Side-chain edits in a minibinder against FlgN

The target is the FlgN protein from Lachnospiraceae, and the sequence used here may represent one domain of it. The site is an extended helical surface on which hydrophobic patches are interspersed with charged and polar residues. The binder is a 64-residue minibinder that lays one long helix along this surface.

Target sequence: MDNNSTYIQVMIQSLNRKIEVLEKIIGYTQEQEHVLKEEEVDLDQFGDLIDEKQKWIEQLNLLDTGFEKLFERVKEEIQLHREEYHEEIEQMQGLIKKITDLGVVLQTSELRNKVRFEQYSANKKKEIREFKMSNTSASKYYQNMANQHQGQSYFLDKKK

Starting binder sequence: MDFDFDDDDDDIIEAMEFHKETQDEIKKRMREERRYLRQKFQDVEELEKDDVFDPGDEDDDDDD

The two are predicted to dock like this:
Amino acid sequence: MDNNSTYIQVMIQSLNRKIEVLEKIIGYTQEQEHVLKEEEVDLDQFGDLIDEKQKWIEQLNLLDTGFEKLFERVKEEIQLHREEYHEEIEQMQGLIKKITDLGVVLQTSELRNKVRFEQYSANKKKEIREFKMSNTSASKYYQNMANQHQGQSYFLDKKK
Amino acid sequence: MDFDFDDDDDDIIEAMEFHKETQDEIKKRMREERRYLRQKFQDVEELEKDDVFDPGDEDDDDDD
């Protein structure tokens, strides 16, 4: 009883902490959206935000591992004695609903960022490809000139 | 219990199992999205960083 009550209180604390972590991740995801909306996308800032989100994702993993262990310890007790834990059960259910809602918010925000980054990346690749095609024509001409001389001179230089 | 139909929906055990599945899905999706965006981010950096020529991109340059 006392151990189970303590485990349940730690579970509630873990759910509250998870909400804080998800709110941090959502905040960084919103910063990424802002970065992608600028006329010139700051790729260093975008990369820093990816790294910041990874730190908080690792916190989610730690919280989930601990939560799952506690749940396994108390699930039979809670099921058999629901009336004793009525307030804690309702509190946990409310927190779980909040976490689920935050998960949807995060997913929607990340999908918007993915679309925006794909558009940025495609436009950038198109610009660079057009630049490369211009330079590749010149490089291919130079390469053909170099191939005419690749014989003994080239081998002597490489020592291969 | 059947009198309300809602007892199973309010079951904390079912809520916790749903929570676990949802959290596993959220984390999996976040890992996949981060990996995808990081790959796309790196692709753009490589294109901007040097004049590295991709042989596959020059296969259409026959305009000599």
């Amino acid at each position: 009883m006392d151990n189970n009550s303590t485990y349940i209180q730690v579970m509630i604390q873990s759910l509250n902490r998870k909400i804080e972590v998800l709110e941090k991740i959502i905040g960084y995801t919103q910063e990424q959206e802002h970065v992608l909306k600028e006329e010139e996308v700051d790729l260093d800032q975008f990369g820093d935000l990816i790294d910041e989100k990874q730190k908080w994702i690792e916190q989610l993993n730690l919280l989930d591992t601990g939560f799952e262990k506690l749940f396994e310890r108390v699930k039979e007790e809670i099921q058999l004695h629901r009336e004793e834990y009525h307030e804690e059960i309702e509190q946990m259910q409310g927190l779980i609903k909040k976490i689920t809602d935050l998960g949807v918010v995060l997913q929607t925000s990340e999908l918007r960022n993915k679309v925006r980054f794909e558009q940025y990346s495609a436009n950038k690749k198109k610009e660079i490809r057009e630049f490369k095609m211009s330079n590749t024509s010149a490089s291919k001409y130079y390469q053909n000139m170099a191939n005419q001389h690749q014989g003994q001179s080239y081998f002597l230089d490489k020592k291969k | 219990m059947d009198f309300d139909f809602d007892d199973d929906d309010d079951d904390i055990i079912e809520a916790m199992e749903f929570h676990k599945e949802t959290q596993d899905e959220i984390k999996k999706r976040m890992r996949e999205e981060r990996r995808y965006l990081r790959q796309k981010f790196q692709d753009v950096e490589e294109l901007e960083k040097d004049d590295v020529f991709d042989p596959g991109d020059e296969d259409d340059d026959d305009d000599d």

All structures and outcomes below come from computation, with nothing measured experimentally. Each round edits the best binder so far, called the incumbent, and is compared with it.

(1) Arginine 34 to threonine leaves the ranking about the same. In the starting design, binder Arg34 lies against target Ile50 and Gln54 and forms a hydrogen bond with the latter. Threonine keeps only the Ile50 contact, and the pose shifts so that binder Leu37 meets target Phe46. The hydrogen bond appears either dispensable or offset by the shift, and the starting design remains the incumbent.

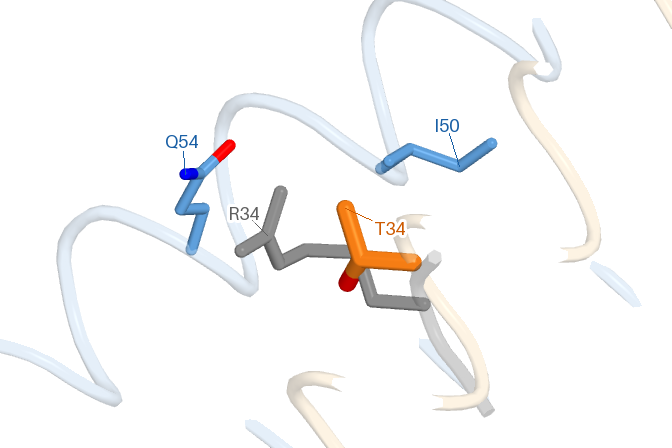
Arginine 34 to threonine, with the old side chain in gray, the new one in orange and target residues Ile50 and Gln54 in blue. Throughout, dashed lines are the polar contacts of just the one model drawn; the text counts only contacts that most of the models share.

(2) Histidine 19 to glycine is predicted to bind worse. Binder His19 rests on target Ile96 and Ile99, whereas the glycine variant cannot be placed reliably on the target. Glycine removes the side chain covering these hydrophobic residues and also tends to destabilize a helix, so either effect could contribute. His19 stays.

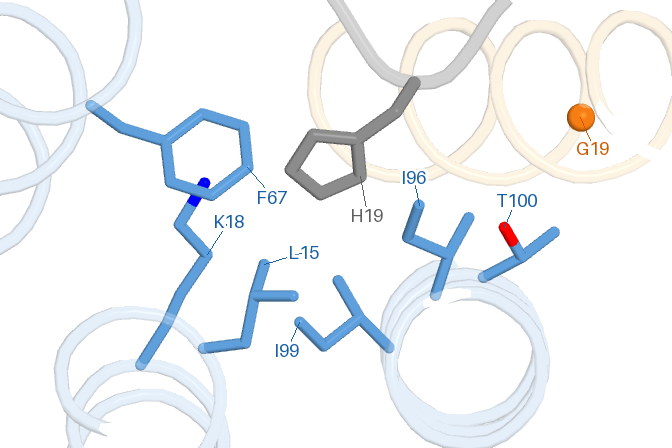
Histidine 19 to glycine in overlaid designs, with target residues including Lys18, Phe67, Ile96 and Ile99.

(3) With glutamate 33 to lysine, the design scores below the incumbent and is set aside. Binder Glu33, midway along the helix, only grazes target Glu110, Leu111 and Lys114, yet the variant has no dependable pose. Such light contacts do not explain the loss, although the reversed charge may be unfavorable near target Lys114.

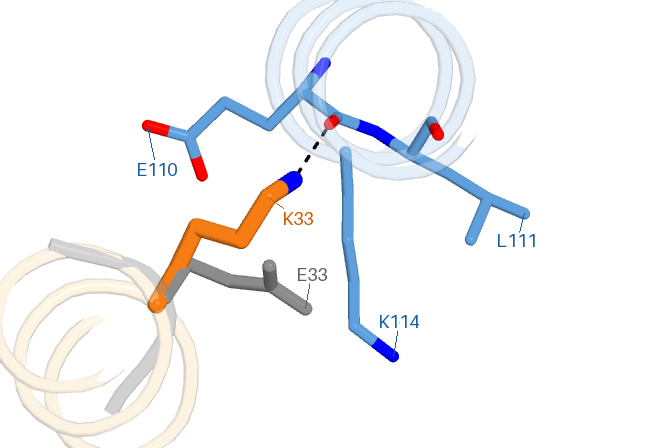
Glutamate 33 to lysine beside target Glu110, Leu111 and Lys114.

(4) Phenylalanine 41 to glutamine ranks far better and gives a new incumbent. Binder Phe41, in the later part of the helix, sits against target Leu43, Gly47 and Phe117, while glutamine merely brushes Leu43. The pose shifts, bringing binder Phe18 onto target Thr100, binder Gln23 onto target Asp64, and binder Arg29 into a salt bridge with target Glu110. Losses include the salt bridge from binder Arg38 to target Asp51. Since local contact shrinks, a plausible reading is that removing the bulky ring lets the rest of the helix settle more favorably.

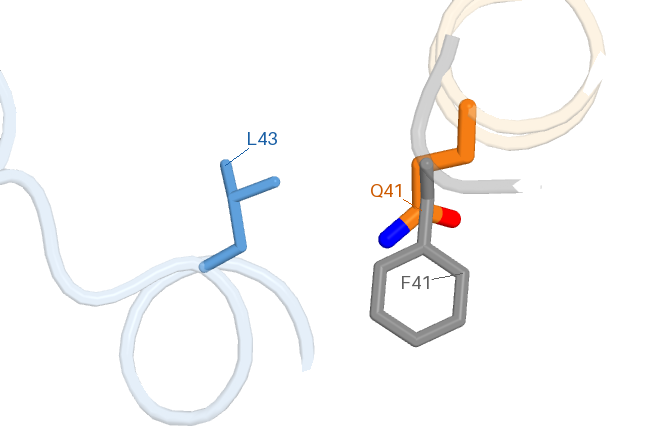
Phenylalanine 41 to glutamine in overlaid designs, with target Leu43.

(5) Arginine 29 to leucine, glutamate 33 to leucine and lysine 40 to arginine together make predicted binding far weaker. In the incumbent's shifted pose, binder Arg29 pairs with target Glu110, and binder Lys40 lies on target Phe117. Binder Glu33 now touches target Ile50, hydrogen-bonds to Gln32 and forms a salt bridge with Lys53. The variant finds no convincing placement and is dropped. Leucine can supply none of these polar interactions, which is a likely cause, but the three edits cannot be separated.

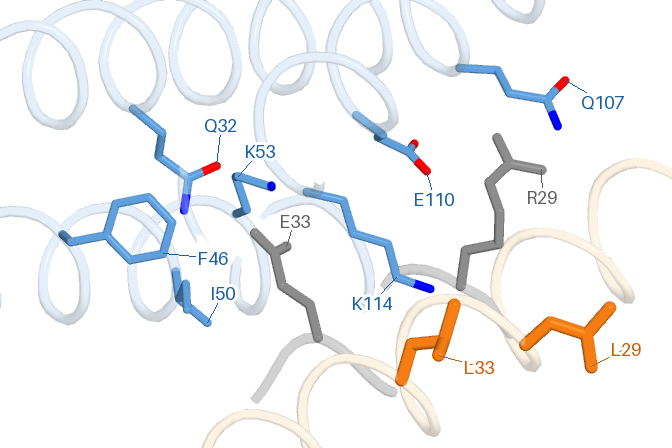
Glutamate 33 to leucine and arginine 29 to leucine in overlaid designs, with target residues including Gln32, Lys53, Gln107 and Glu110.

(6) Leucine 47 to serine scores about level with the incumbent. Near the end of the helix, binder Leu47 contacts target Lys125, Ile128 and Arg129 and has a backbone hydrogen bond to Lys132. Serine retains only Ile128, and a salt bridge from binder Asp43 to target Lys125 also disappears. These contacts seem to add little, and the edit is not carried forward.

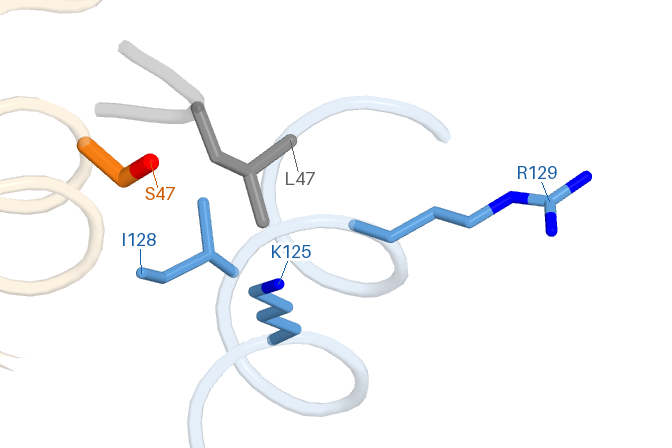
Leucine 47 to serine beside target Lys125, Ile128 and Arg129.

(7) After glutamine 23 to arginine, the design ranks far worse. Binder Gln23 rests against target Asp64; arginine forms a salt bridge there, reaches Leu60 and hydrogen-bonds to Asn61. However, the pose moves, and binder Met16 loses target Met92 and Ile96, while binder Ile12 trades target Ile89 for Phe71 and Ile96. The attractive local contacts may come at the cost of hydrophobic seating earlier in the helix. Gln23 is retained.

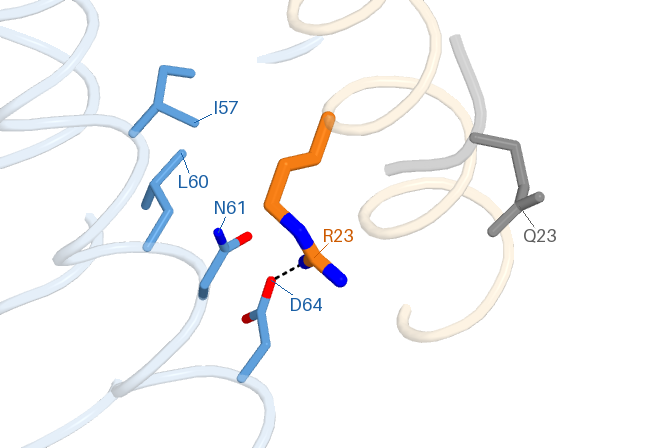
Glutamine 23 to arginine in overlaid designs, with target Ile57, Leu60, Asn61 and Asp64.

(8) Tyrosine 36 to tryptophan is predicted to bind better and is carried forward. Binder Tyr36 contacts target Lys114, Phe117 and Glu118, with a hydrogen bond to Glu118. Tryptophan gives up Glu118, keeps the others and reaches target Phe46. Its larger ring system spans the target's Phe46 and Phe117, suggesting that aromatic packing is worth more here than the hydrogen bond.

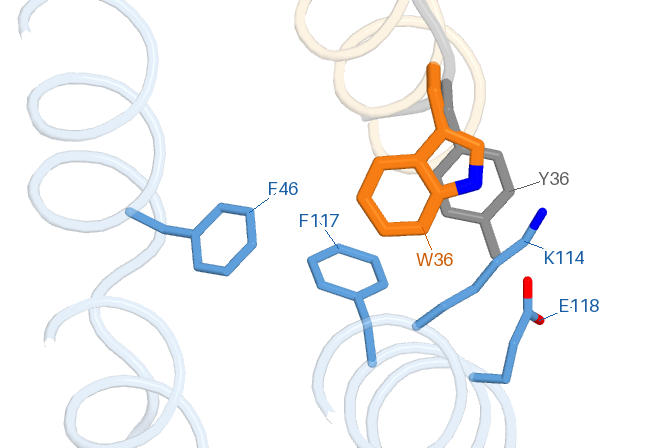
Tyrosine 36 to tryptophan among target Phe46, Lys114, Phe117 and Glu118.

(9) Aspartate 43 to alanine leaves predicted binding essentially unchanged. In this incumbent, binder Asp43 sits late in the helix without a consistent target partner, and alanine only skims target Lys125. There appears to be little to lose or gain, and the incumbent stands.

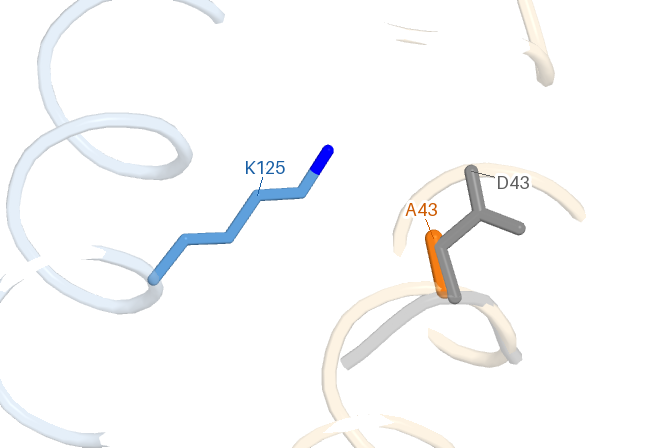
Aspartate 43 to alanine beside target Lys125.

(10) Combining isoleucine 26 to phenylalanine, arginine 29 to tyrosine and glutamate 33 to valine gives a design that scores far below the incumbent. Binder Ile26 lightly touches target Leu22, Gly103 and Leu106, while binder Arg29 and Glu33 pair with target Glu110 and Lys53, respectively. No reliable pose emerges for the variant, which is discarded. Lost charge pairs, crowding by the new rings and valine's poor helix propensity are all possible causes.

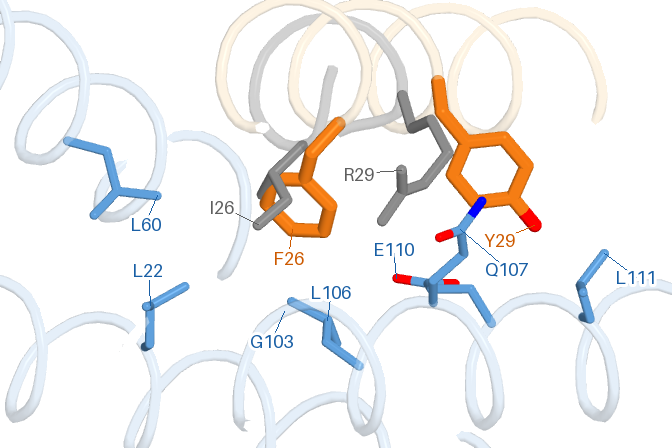
Arginine 29 to tyrosine and isoleucine 26 to phenylalanine, with target residues including Leu22, Gly103, Leu106 and Glu110.

(11) Methionine 16 to phenylalanine ranks on a par with the incumbent. Binder Met16 occupies a hydrophobic patch formed by target Phe67, Phe71, Met92 and Ile96. Phenylalanine keeps these contacts and adds target Met11, although binder Phe18 loses target Thr100. The patch seems to accept either large nonpolar side chain, and methionine stays.

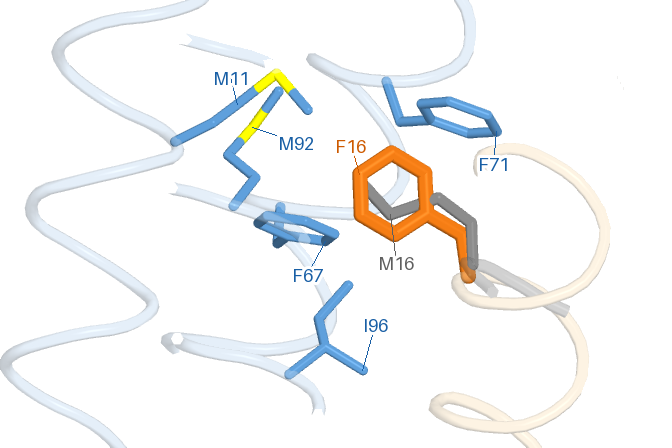
Methionine 16 to phenylalanine among target Met11, Phe67, Phe71, Met92 and Ile96.

(12) With isoleucine 12 to aspartate, glutamate 33 to serine and arginine 34 to histidine, the design is predicted to bind far worse. Binder Asp12 keeps isoleucine's target neighbors, Ile89 and Gln93, and adds a salt bridge to Arg82. Binder Ser33 loses target Gln32, Ile50 and Lys53, while binder His34 exchanges a salt bridge with target Asp51 for hydrogen bonds to Lys53 and Glu110. The pose shifts and draws binder Met16 away from target Phe67 and Ile96. As in round 7, new polar contacts may fail to repay disturbed hydrophobic packing, though no single edit can be blamed. None is kept.

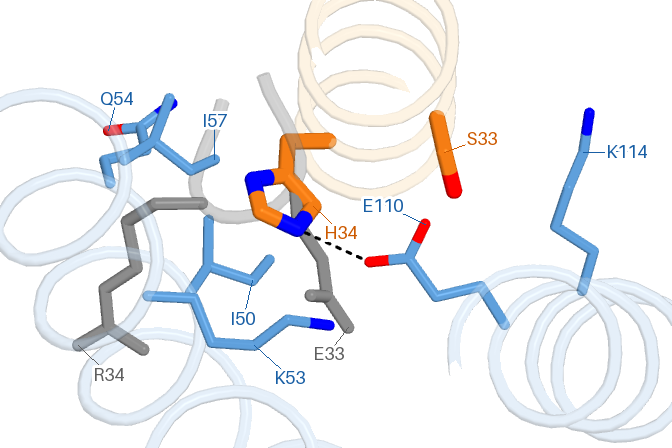
Arginine 34 to histidine and glutamate 33 to serine in overlaid designs, with target residues including Ile50, Lys53, Glu110 and Lys114.

(13) Leucine 37 to phenylalanine, arginine 38 to lysine and lysine 40 to histidine together make predicted binding stronger, and this design becomes the incumbent. Binder Phe37 keeps leucine's contacts with target Phe46, Ile50 and Phe117 and extends to Leu43 and Gly47. Binder His40 stays on target Phe117, gives up lysine's salt bridge to Glu118, touches Lys124 and hydrogen-bonds to Ser121. Binder position 38 has no lasting contact before or after, while binder Asp43 regains its salt bridge to target Lys125. Fuller coverage around target Phe117 plausibly accounts for the gain, but the share of each edit is unknown.

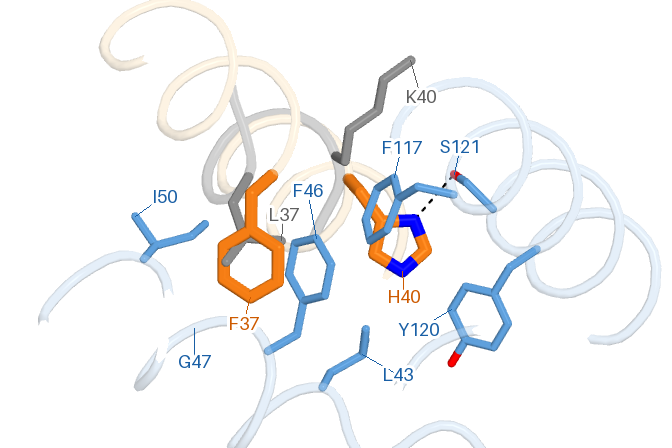
Leucine 37 to phenylalanine and lysine 40 to histidine, with target residues including Leu43, Phe46, Phe117 and Ser121.

(14) Arginine 34 to glutamine makes no appreciable difference to the ranking and is not adopted. Binder Arg34 now lies on target Ile50 and pairs with Asp51, whereas glutamine makes only glancing contact with Ile50 and Gln54. Together with round 1, this suggests that the positive charge here is not essential.

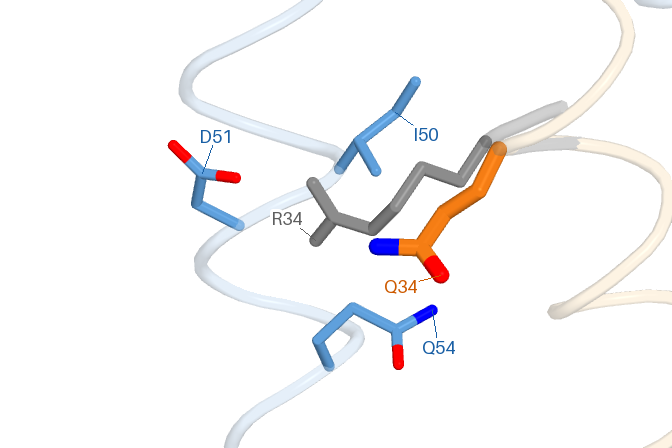
Arginine 34 to glutamine beside target Ile50, Asp51 and Gln54.

(15) For alanine 15 to valine, predicted binding is much the same. Binder Ala15, early in the helix, scarcely reaches target Ile96; valine sits firmly against it, and binder Met30 gains target Ile50. The edge of this hydrophobic patch apparently has room for more bulk without rewarding it, and alanine remains.

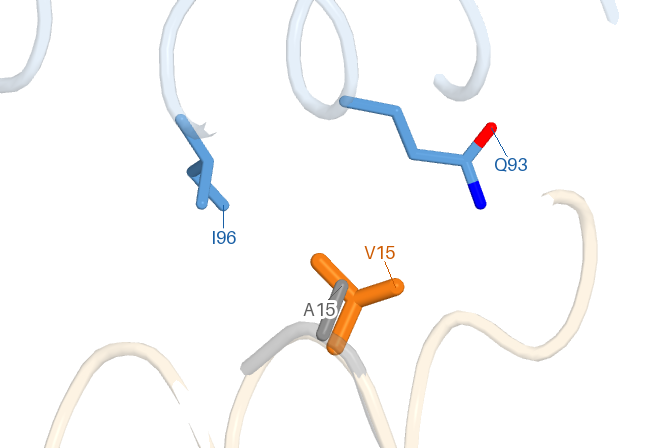
Alanine 15 to valine beside target Gln93 and Ile96.

(16) Aspartate 7 to proline scores roughly even with the incumbent, which is retained. Binder Asp7, in the loop before the helix, forms a salt bridge with target Arg82, while proline lies against target His86 instead. Binder Asp9 and Asp10 also pair with Arg82 in the incumbent, which may make Asp7 redundant.

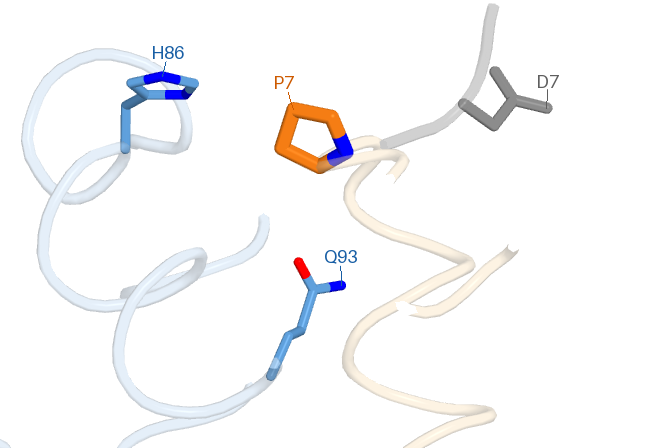
Aspartate 7 to proline in overlaid designs, with target His86 and Gln93.

The best design overall comes from round 13. It carries tyrosine 36 to tryptophan, leucine 37 to phenylalanine, arginine 38 to lysine, lysine 40 to histidine and phenylalanine 41 to glutamine. It ranks far better than the starting design, and its interface is predicted with confidence.

Final binder sequence: MDFDFDDDDDDIIEAMEFHKETQDEIKKRMREERRWFKQHQQDVEELEKDDVFDPGDEDDDDDD

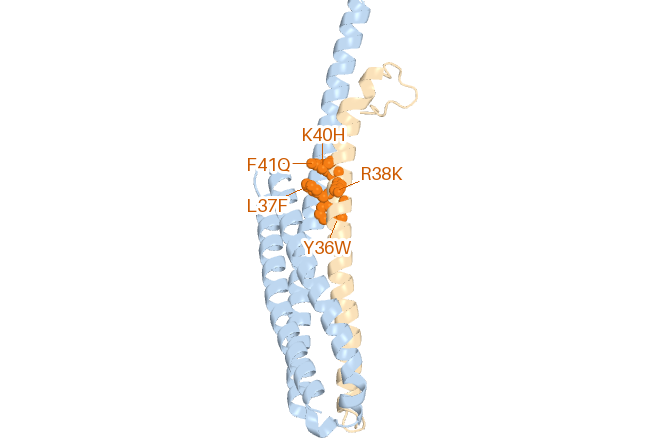
The final complex, with the target in pale blue, the binder in pale orange and side chains that differ from the start as orange spheres.

The predictions favor a long helix anchored on two hydrophobic patches, with complementary charges between them. At the patch around target Phe67, Phe71 and Ile96, methionine or phenylalanine suits binder position 16, and histidine is preferred to glycine at 19. At the patch around target Phe46 and Phe117, they favor tryptophan at binder position 36 and glutamine over phenylalanine at 41. Phenylalanine at 37 and histidine at 40 are also favored, though only as part of a combined edit.

Between the patches, the predictions favor keeping binder Glu33 opposite target Lys53, since every design that replaces it ranks worse, although only lysine is tested alone. Binder Arg29 opposite target Glu110 has weaker support, all from combined edits. Binder positions 7, 15, 34, 43 and 47 tolerate the single edits tried without gaining from them. The changes to avoid are glycine at 19, arginine at 23 and removal of the central charges, along with new polar contacts that come at the expense of the modelled hydrophobic seat of binder Met16.